The target was a DUF35 domain-containing protein from Burkholderiales. Its binding site combined short strands and loops, with two phenylalanines set among charged residues.

Target sequence: MTANDGETQEWQKCAHCGRAIPAMPRYPRAICDVCCALLTDASGRRVAFVNEDAFGGLTGFYVGTEPPEPYLLHECFIGAAVFHAQEGRFGGVVVQADLP

The binder was a nanobody, numbered here sequentially rather than by an antibody scheme.

Starting sequence: QVKLEESGGGLVQAGGSLRLSCAASGRSFSTYKMGWFRQTPGKERELVAAISWDGDDTHYADSVKGRFTISRDNAKSTVYLQMNSLKPEDTAVYYCAAKLPNYRQRYWGPGTQVTVSS

Here is the predicted structure of the unmutated complex.
Amino acid sequence: MTANDGETQEWQKCAHCGRAIPAMPRYPRAICDVCCALLTDASGRRVAFVNEDAFGGLTGFYVGTEPPEPYLLHECFIGAAVFHAQEGRFGGVVVQADLP
Amino acid sequence: QVKLEESGGGLVQAGGSLRLSCAASGRSFSTYKMGWFRQTPGKERELVAAISWDGDDTHYADSVKGRFTISRDNAKSTVYLQMNSLKPEDTAVYYCAAKLPNYRQRYWGPGTQVTVSS
């Protein structure tokens, strides 16, 4: 409903591609949803993550599998770049770049 | 492993207050996200309130916002639910829950009954 174009929004950069995303002080190295769509395991297979509910339940899976094949690690990749998936505090998934 | 035990349940008149406690055994209490769920017969458990491991963030179901307050004391390995302005529809078994962030395994207490009479 209330989109407030004139309100001040703090911003940060996606830690992989540099595009602007809303600031997340707890997750300074977060990557954007476009970059999350590129995540793979170590062998280059596409992976994705979901969170079960507000109490949590981070779950990874290989994209395009039926039934979903579980991906049991939180570590994930875009090429040589390394990331870790984690729960948002009360829902959602946050993926952060590892420190250089 | 964490082991949980609730206390403080009972019978209370509508408009009254109760404070639930959940004692956790183990020295890693400060690494767990903690929560309170409730369940009425024939329904699934529902999340009532949750608190982050450091206590900095809380979450509440819409039906209890402004009336219930979750808190934790990591030194005592205890989480609390202060329930004010109780209504008959708050009658349920209340369960303490714990999980490590990023992990799916949930640990549960045996539950404590809260009954709110008209």

Nothing here was measured; all structures and outcomes were computed predictions. At the start, target Phe55 lay against binder Lys33, Phe37, Leu47, Ala50, Ala97, Lys99 and Arg106, while the binder's CDR2 loop met target Arg89 and Phe90. Each variant was compared with the best so far, the working design, and only improvements were carried forward.

## Variant 1: Thr58

A CDR2 mutation in the binder, Thr58 to Ile, greatly weakened predicted binding. Threonine had only grazed target Phe90, and the variant could not be reliably placed on the target. So faint a contact did not explain the loss.

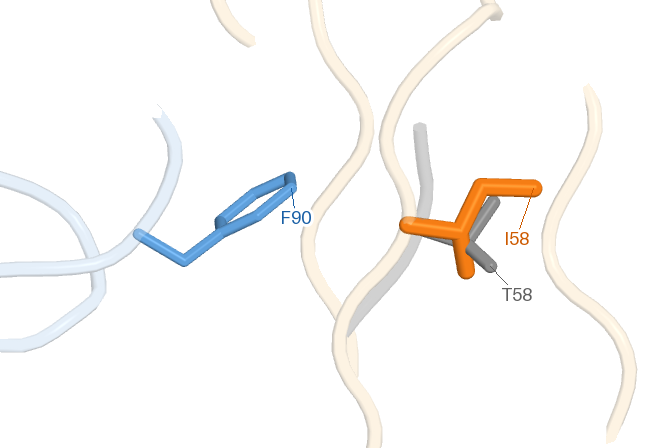
Thr58 to Ile on the earlier pose, with the old side chain gray, the new one orange and target Phe90 blue. Dashes in these pictures mark polar contacts in a single prediction; the text goes by what most predictions agree on, which may be fewer bonds.

## Variant 2: Asp57

In the Asp57 to Glu variant, the binder's modelled hold was about the same. The longer acid preserved the salt bridges to target Arg26 and Arg89 and the packing against Arg89 and Phe90. Aspartate stayed.

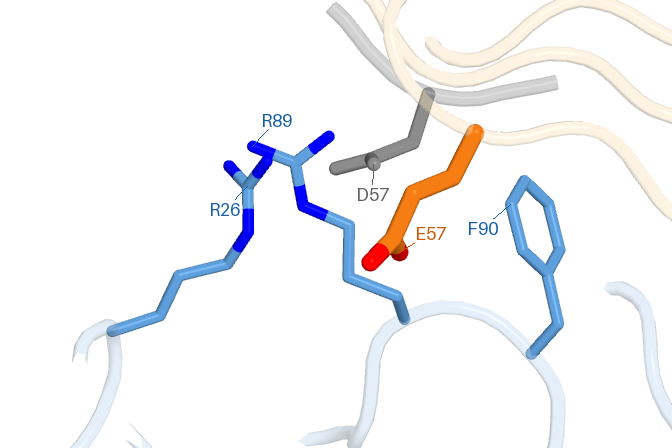
Asp57 to Glu, with target Arg26, Arg89 and Phe90.

## Variant 3: Lys99

Owing to Lys99 to Met in CDR3, the predicted complex weakened sharply, leaving no dependable pose. Lysine had rested against target Phe55 and Gly56 and formed a salt bridge with Glu87. Methionine offered similar length without charge, suggesting that the charged tip mattered.

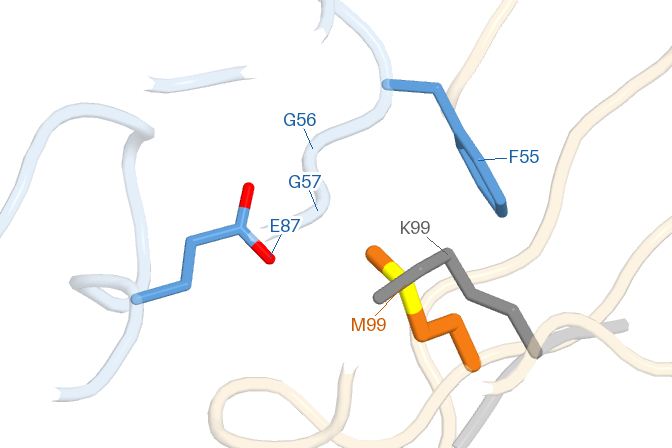
Lys99 to Met, with target Phe55, Gly56, Gly57 and Glu87.

## Variant 4: Ala50 and Asn102

With Ala50 to Met and Asn102 to Leu introduced, predicted affinity fell steeply and the pose became uncertain. Alanine had fitted against target Phe55 and Phe90, while asparagine had touched Gln86 and hydrogen-bonded to Glu87. Crowding, lost hydrogen bonding or both could have been responsible.

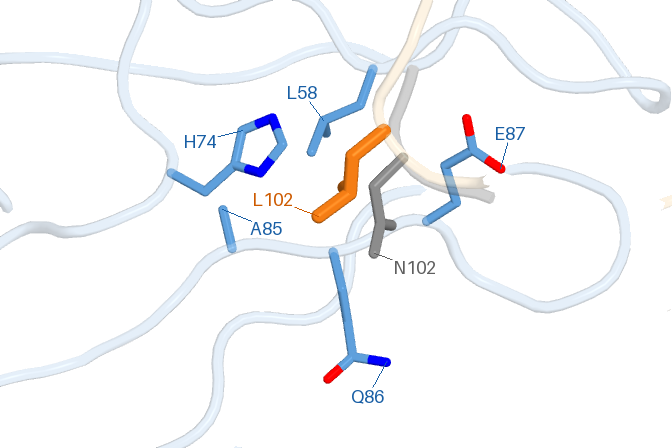
Asn102 to Leu on the earlier pose, with target residues including Gln86 and Glu87.

## Variant 5: Arg104

The Arg104 to Leu mutation greatly reduced expected affinity, and no trustworthy pose emerged. This CDR3 arginine had lain against target Gly57. Leucine perhaps lacked the reach or charge to suit a surface near acidic Glu52.

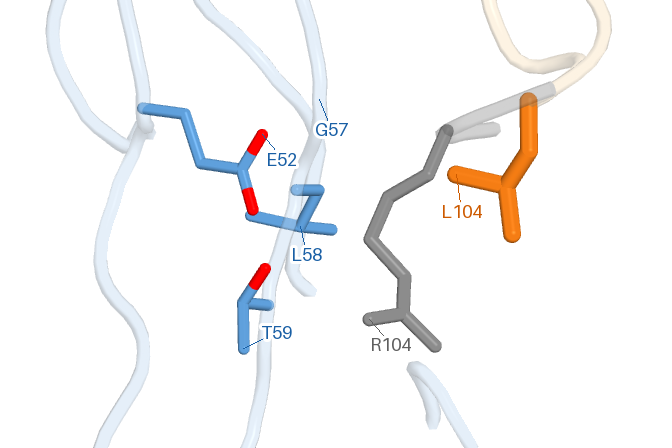
Arg104 to Leu, with target Glu52, Gly57, Leu58 and Thr59.

## Variant 6: Asp57

A CDR2 mutation, Asp57 to Pro, strengthened predicted binding and entered the working design. Proline gave up both salt bridges and merely brushed target Phe90, but binder Asp56 now paired with Arg89, binder Thr58 met Phe90, and binder Arg104 reached Glu52. Binder Lys33 lost its bonds to target Glu87 and Arg89, and Ala50 left Phe90. Proline may have favored a loop shape that positioned its neighbors better.

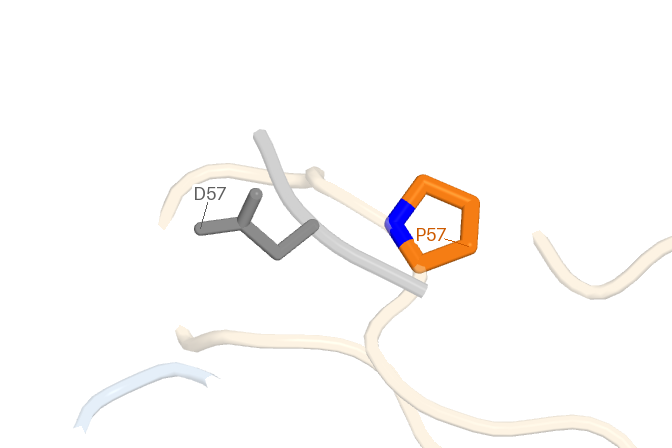
Asp57 to Pro, with the old binder laid onto the new pose.

## Variant 7: Arg106

In the Arg106 to Tyr variant, the computed hold was far weaker, with no reliable placement. Arginine had formed salt bridges with target Glu52 and Asp53, leaned on Phe55 and hydrogen-bonded to the Gly56 backbone. A neutral ring presumably could not replace that network.

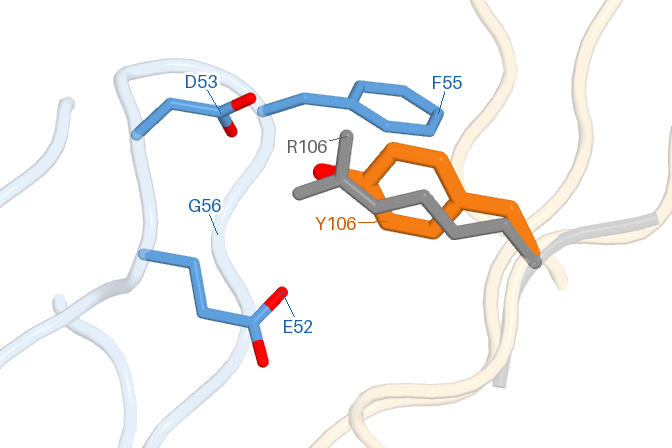
Arg106 to Tyr on the earlier pose, with target Glu52, Asp53, Phe55 and Gly56.

## Variant 8: Tyr103

Owing to Tyr103 to Gly, the modelled complex weakened greatly and its arrangement became doubtful. Tyrosine had only skimmed target Gly57 and Glu87, so the cause may have been added flexibility in CDR3.

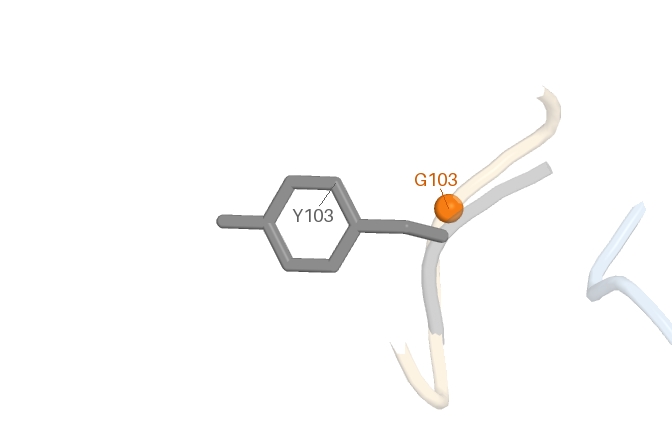
Tyr103 to Gly, with no target residue close enough to draw.

## Variant 9: Lys99 and Gln105

With Lys99 to Gln and Gln105 to Glu introduced, predicted affinity fell sharply. Gln99 retained target Phe55 but lost Gly56 and the Glu87 salt bridge, which passed to binder Lys33. Binder His59, Arg104 and Arg106 each lost a contact too. Position 105 had no steady contact before or after, and its share remained unclear.

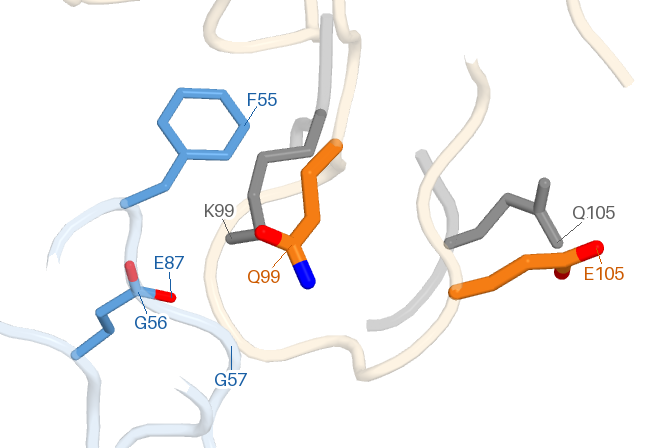
Lys99 to Gln and Gln105 to Glu, with target Phe55, Gly56, Gly57 and Glu87.

## Variant 10: Lys99 and Tyr103

The Lys99 to Gln and Tyr103 to Gly mutations greatly reduced computed affinity, leaving no credible pose. The pair removed a charge facing target Glu87 and included a glycine that had already been damaging alone.

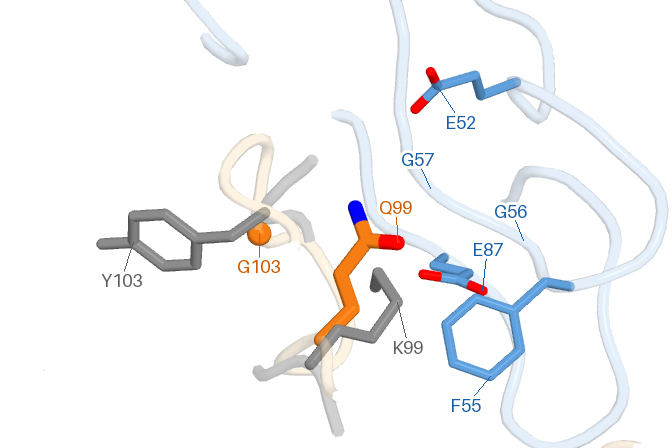
Lys99 to Gln and Tyr103 to Gly, with target residues including Phe55 and Glu87.

## Variant 11: Leu100

A CDR3 mutation, Leu100 to Arg, severely weakened predicted binding and left the binder's position unresolved. Leucine had made no steady contact with the target, so the contacts offered no explanation.

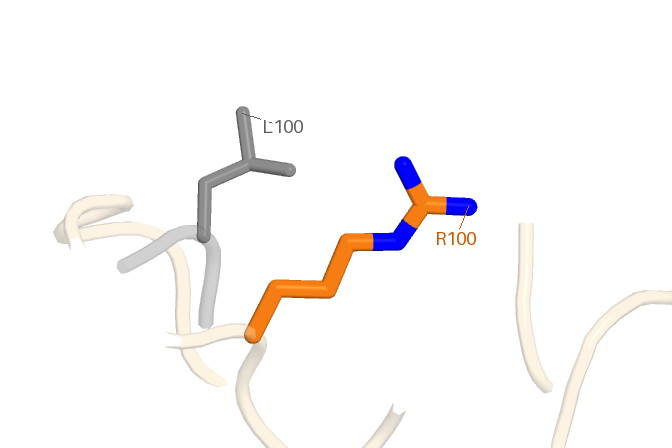
Leu100 to Arg, with no target residue in drawing range.

## Variant 12: Ser52 and Lys99

In the variant combining Ser52 to Thr and Lys99 to Gln, the modelled hold was weaker. Position 52 traded a hydrogen bond to target Arg89 for packing against it, while Gln99 again lost Gly56 and Glu87. The loss was milder than in earlier Gln99 variants, hinting that threonine helped.

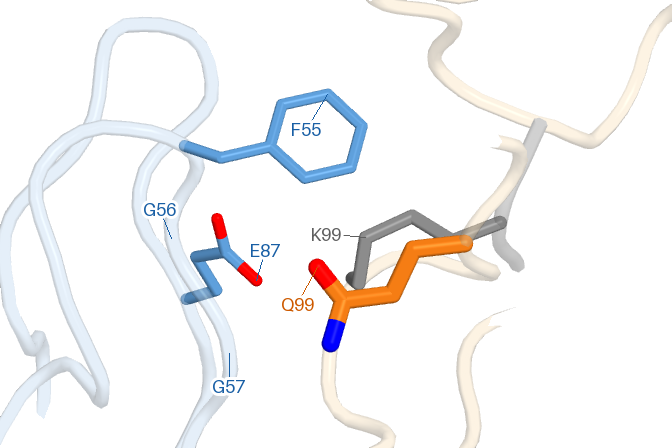
Lys99 to Gln, with target Phe55, Gly56, Gly57 and Glu87.

## Variant 13: Tyr103

Owing to Tyr103 to Ser, the predicted complex strengthened, and serine joined the working design. It added only a faint touch on target Leu58 to those on Gly57 and Glu87, too little to explain the gain. Perhaps serine shed bulk without loosening the backbone as glycine could.

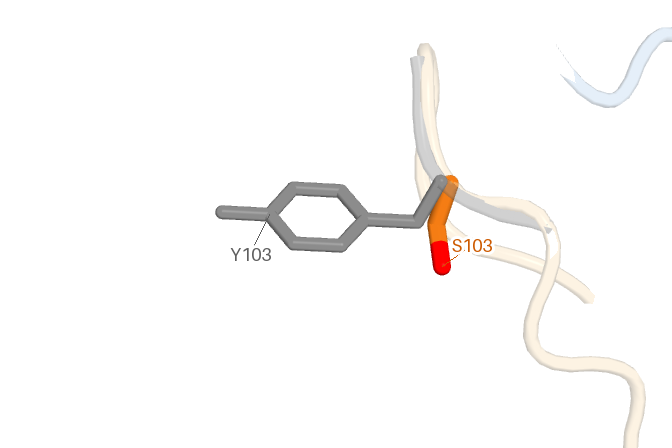
Tyr103 to Ser, with no target residue near enough to show.

## Variant 14: Lys99

With Lys99 to Gln introduced alone, expected affinity fell steeply. Glutamine kept target Phe55 but lost Gly56 and Glu87, and binder Ser52, His59 and Asn102 also shed contacts. A new bridge from binder Lys33 to Glu87 apparently could not compensate.

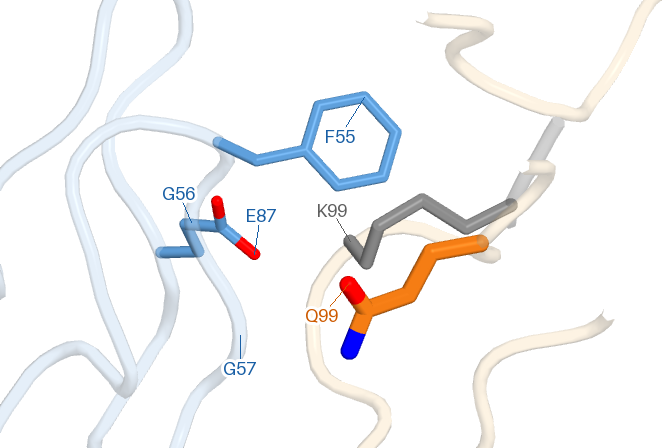
Lys99 to Gln, beside target Phe55, Gly56, Gly57 and Glu87.

## Variant 15: Pro57

The Pro57 to Asp mutation greatly reduced predicted affinity. Aspartate recovered its bridges to target Arg26 and Arg89, but binder Asp56 lost Arg89 and binder Thr58 lost Phe90. The loop's arrangement seemed to matter more than direct contacts from position 57.

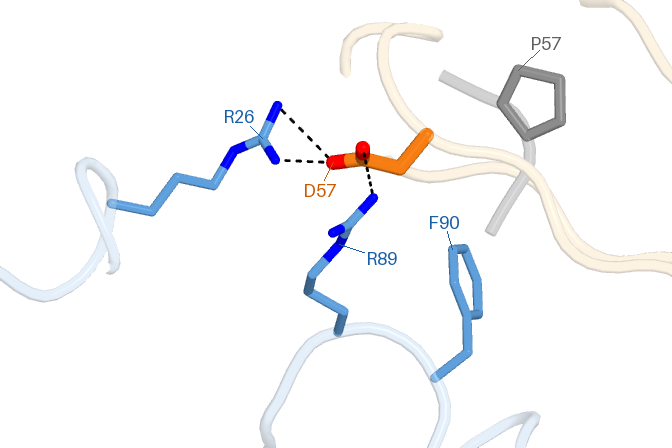
Pro57 to Asp on the new pose, with target Arg26, Arg89 and Phe90.

## Variant 16: Asp54 and Asn102

Two loop mutations, Asp54 to Phe and Asn102 to Gly, greatly weakened modelled binding, with no convincing pose. They removed an acid paired with target Arg89 and a side chain that had touched Leu58 and Gln86 and bonded to the Glu87 backbone. Either could have caused the decline.

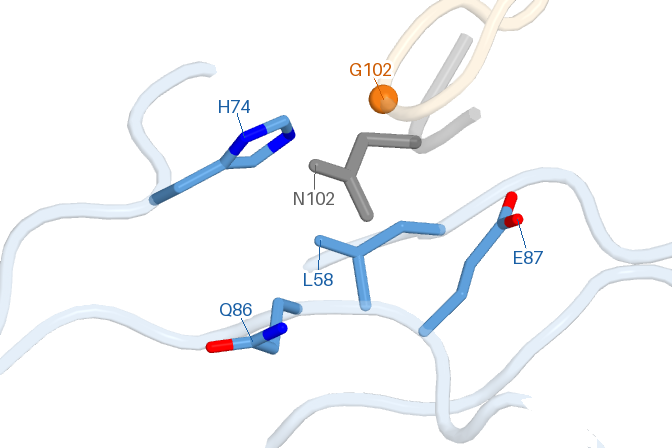
Asn102 to Gly on the earlier pose, with target Leu58, His74, Gln86 and Glu87.

## Variant 17: Gly35

In the Gly35 to Tyr variant, the predicted hold was far weaker and the placement unreliable. This CDR1 glycine had lightly touched target Phe55, so tyrosine probably filled space that the target's ring needed.

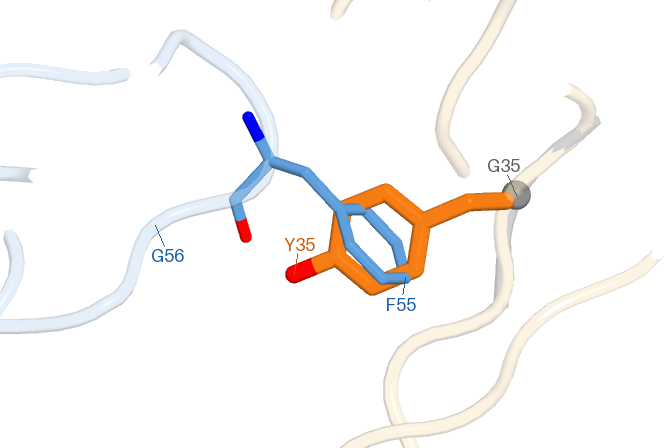
Gly35 to Tyr on the earlier pose, with target Phe55 and Gly56.

## Variant 18: Ser52 and Leu100

Owing to Ser52 to Thr and Leu100 to Arg together, the computed complex strengthened, and both were kept. Threonine again replaced a hydrogen bond to target Arg89 with packing, while position 100 still made no steady contact. Arg100 had been harmful alone, so its effect may have depended on Thr52 or Ser103. Neither new mutation could be credited separately.

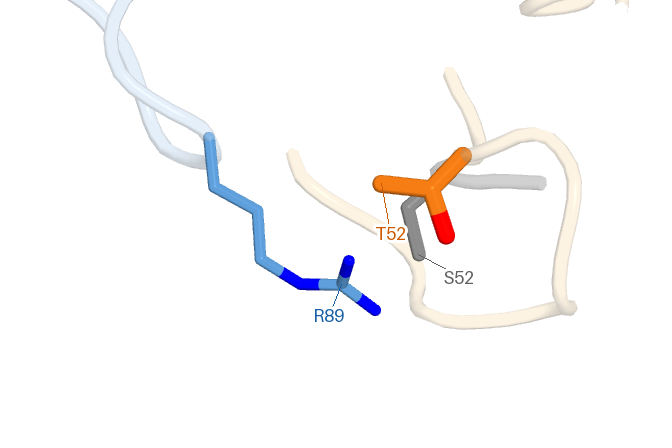
Ser52 to Thr, with target Arg89.

## Variant 19: Pro57

With Pro57 to Asp introduced, predicted affinity fell sharply. The bridges to target Arg26 and Arg89 returned, and binder Lys33, Ala50 and Thr52 gained contacts. However, binder Asp56 lost its Arg89 bridge, and both it and Thr58 left Phe90, again suggesting that proline organized its neighbors.

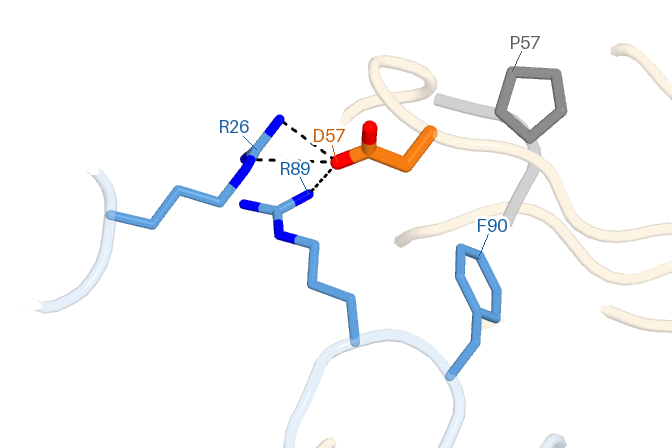
Pro57 to Asp on the new pose, beside target Arg26, Arg89 and Phe90.

## The resulting design

The best design was variant 18, carrying Ser52 to Thr, Asp57 to Pro, Leu100 to Arg and Tyr103 to Ser. Its predicted binding was far better than at the start, and its interface was modelled with confidence.

Final sequence: QVKLEESGGGLVQAGGSLRLSCAASGRSFSTYKMGWFRQTPGKERELVAAITWDGDPTHYADSVKGRFTISRDNAKSTVYLQMNSLKPEDTAVYYCAAKRPNSRQRYWGPGTQVTVSS

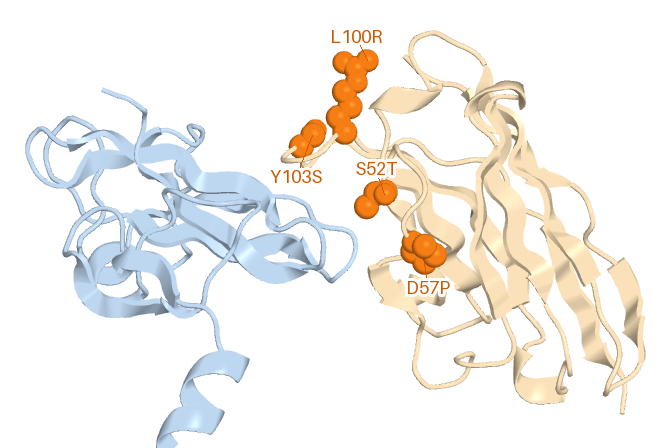
The final complex, with the target pale blue, the binder pale orange and the changed side chains as orange spheres.

The predictions favored a pocket for target Phe55, lined by hydrophobic binder Phe37 and Leu47 and apparently kept open by small Gly35, Ala50 and Ala97. They also favored long, positive side chains facing the target's acids: binder Lys33 and Lys99 at Glu87, Arg106 at Glu52 and Asp53, and Arg104 near Glu52. Binder Asn102 supplied a polar amide for the Glu87 backbone.

Around target Arg89 and Phe90, the preferred CDR2 had acids at 54 and 56, threonines at 52 and 58, and proline at 57. In CDR3, serine was preferred at 103. The predictions argued against neutral replacements at 99, 104 or 106, bulk at 35, isoleucine at 58, glycine at 103, and trading Pro57 for an aspartate's direct salt bridges.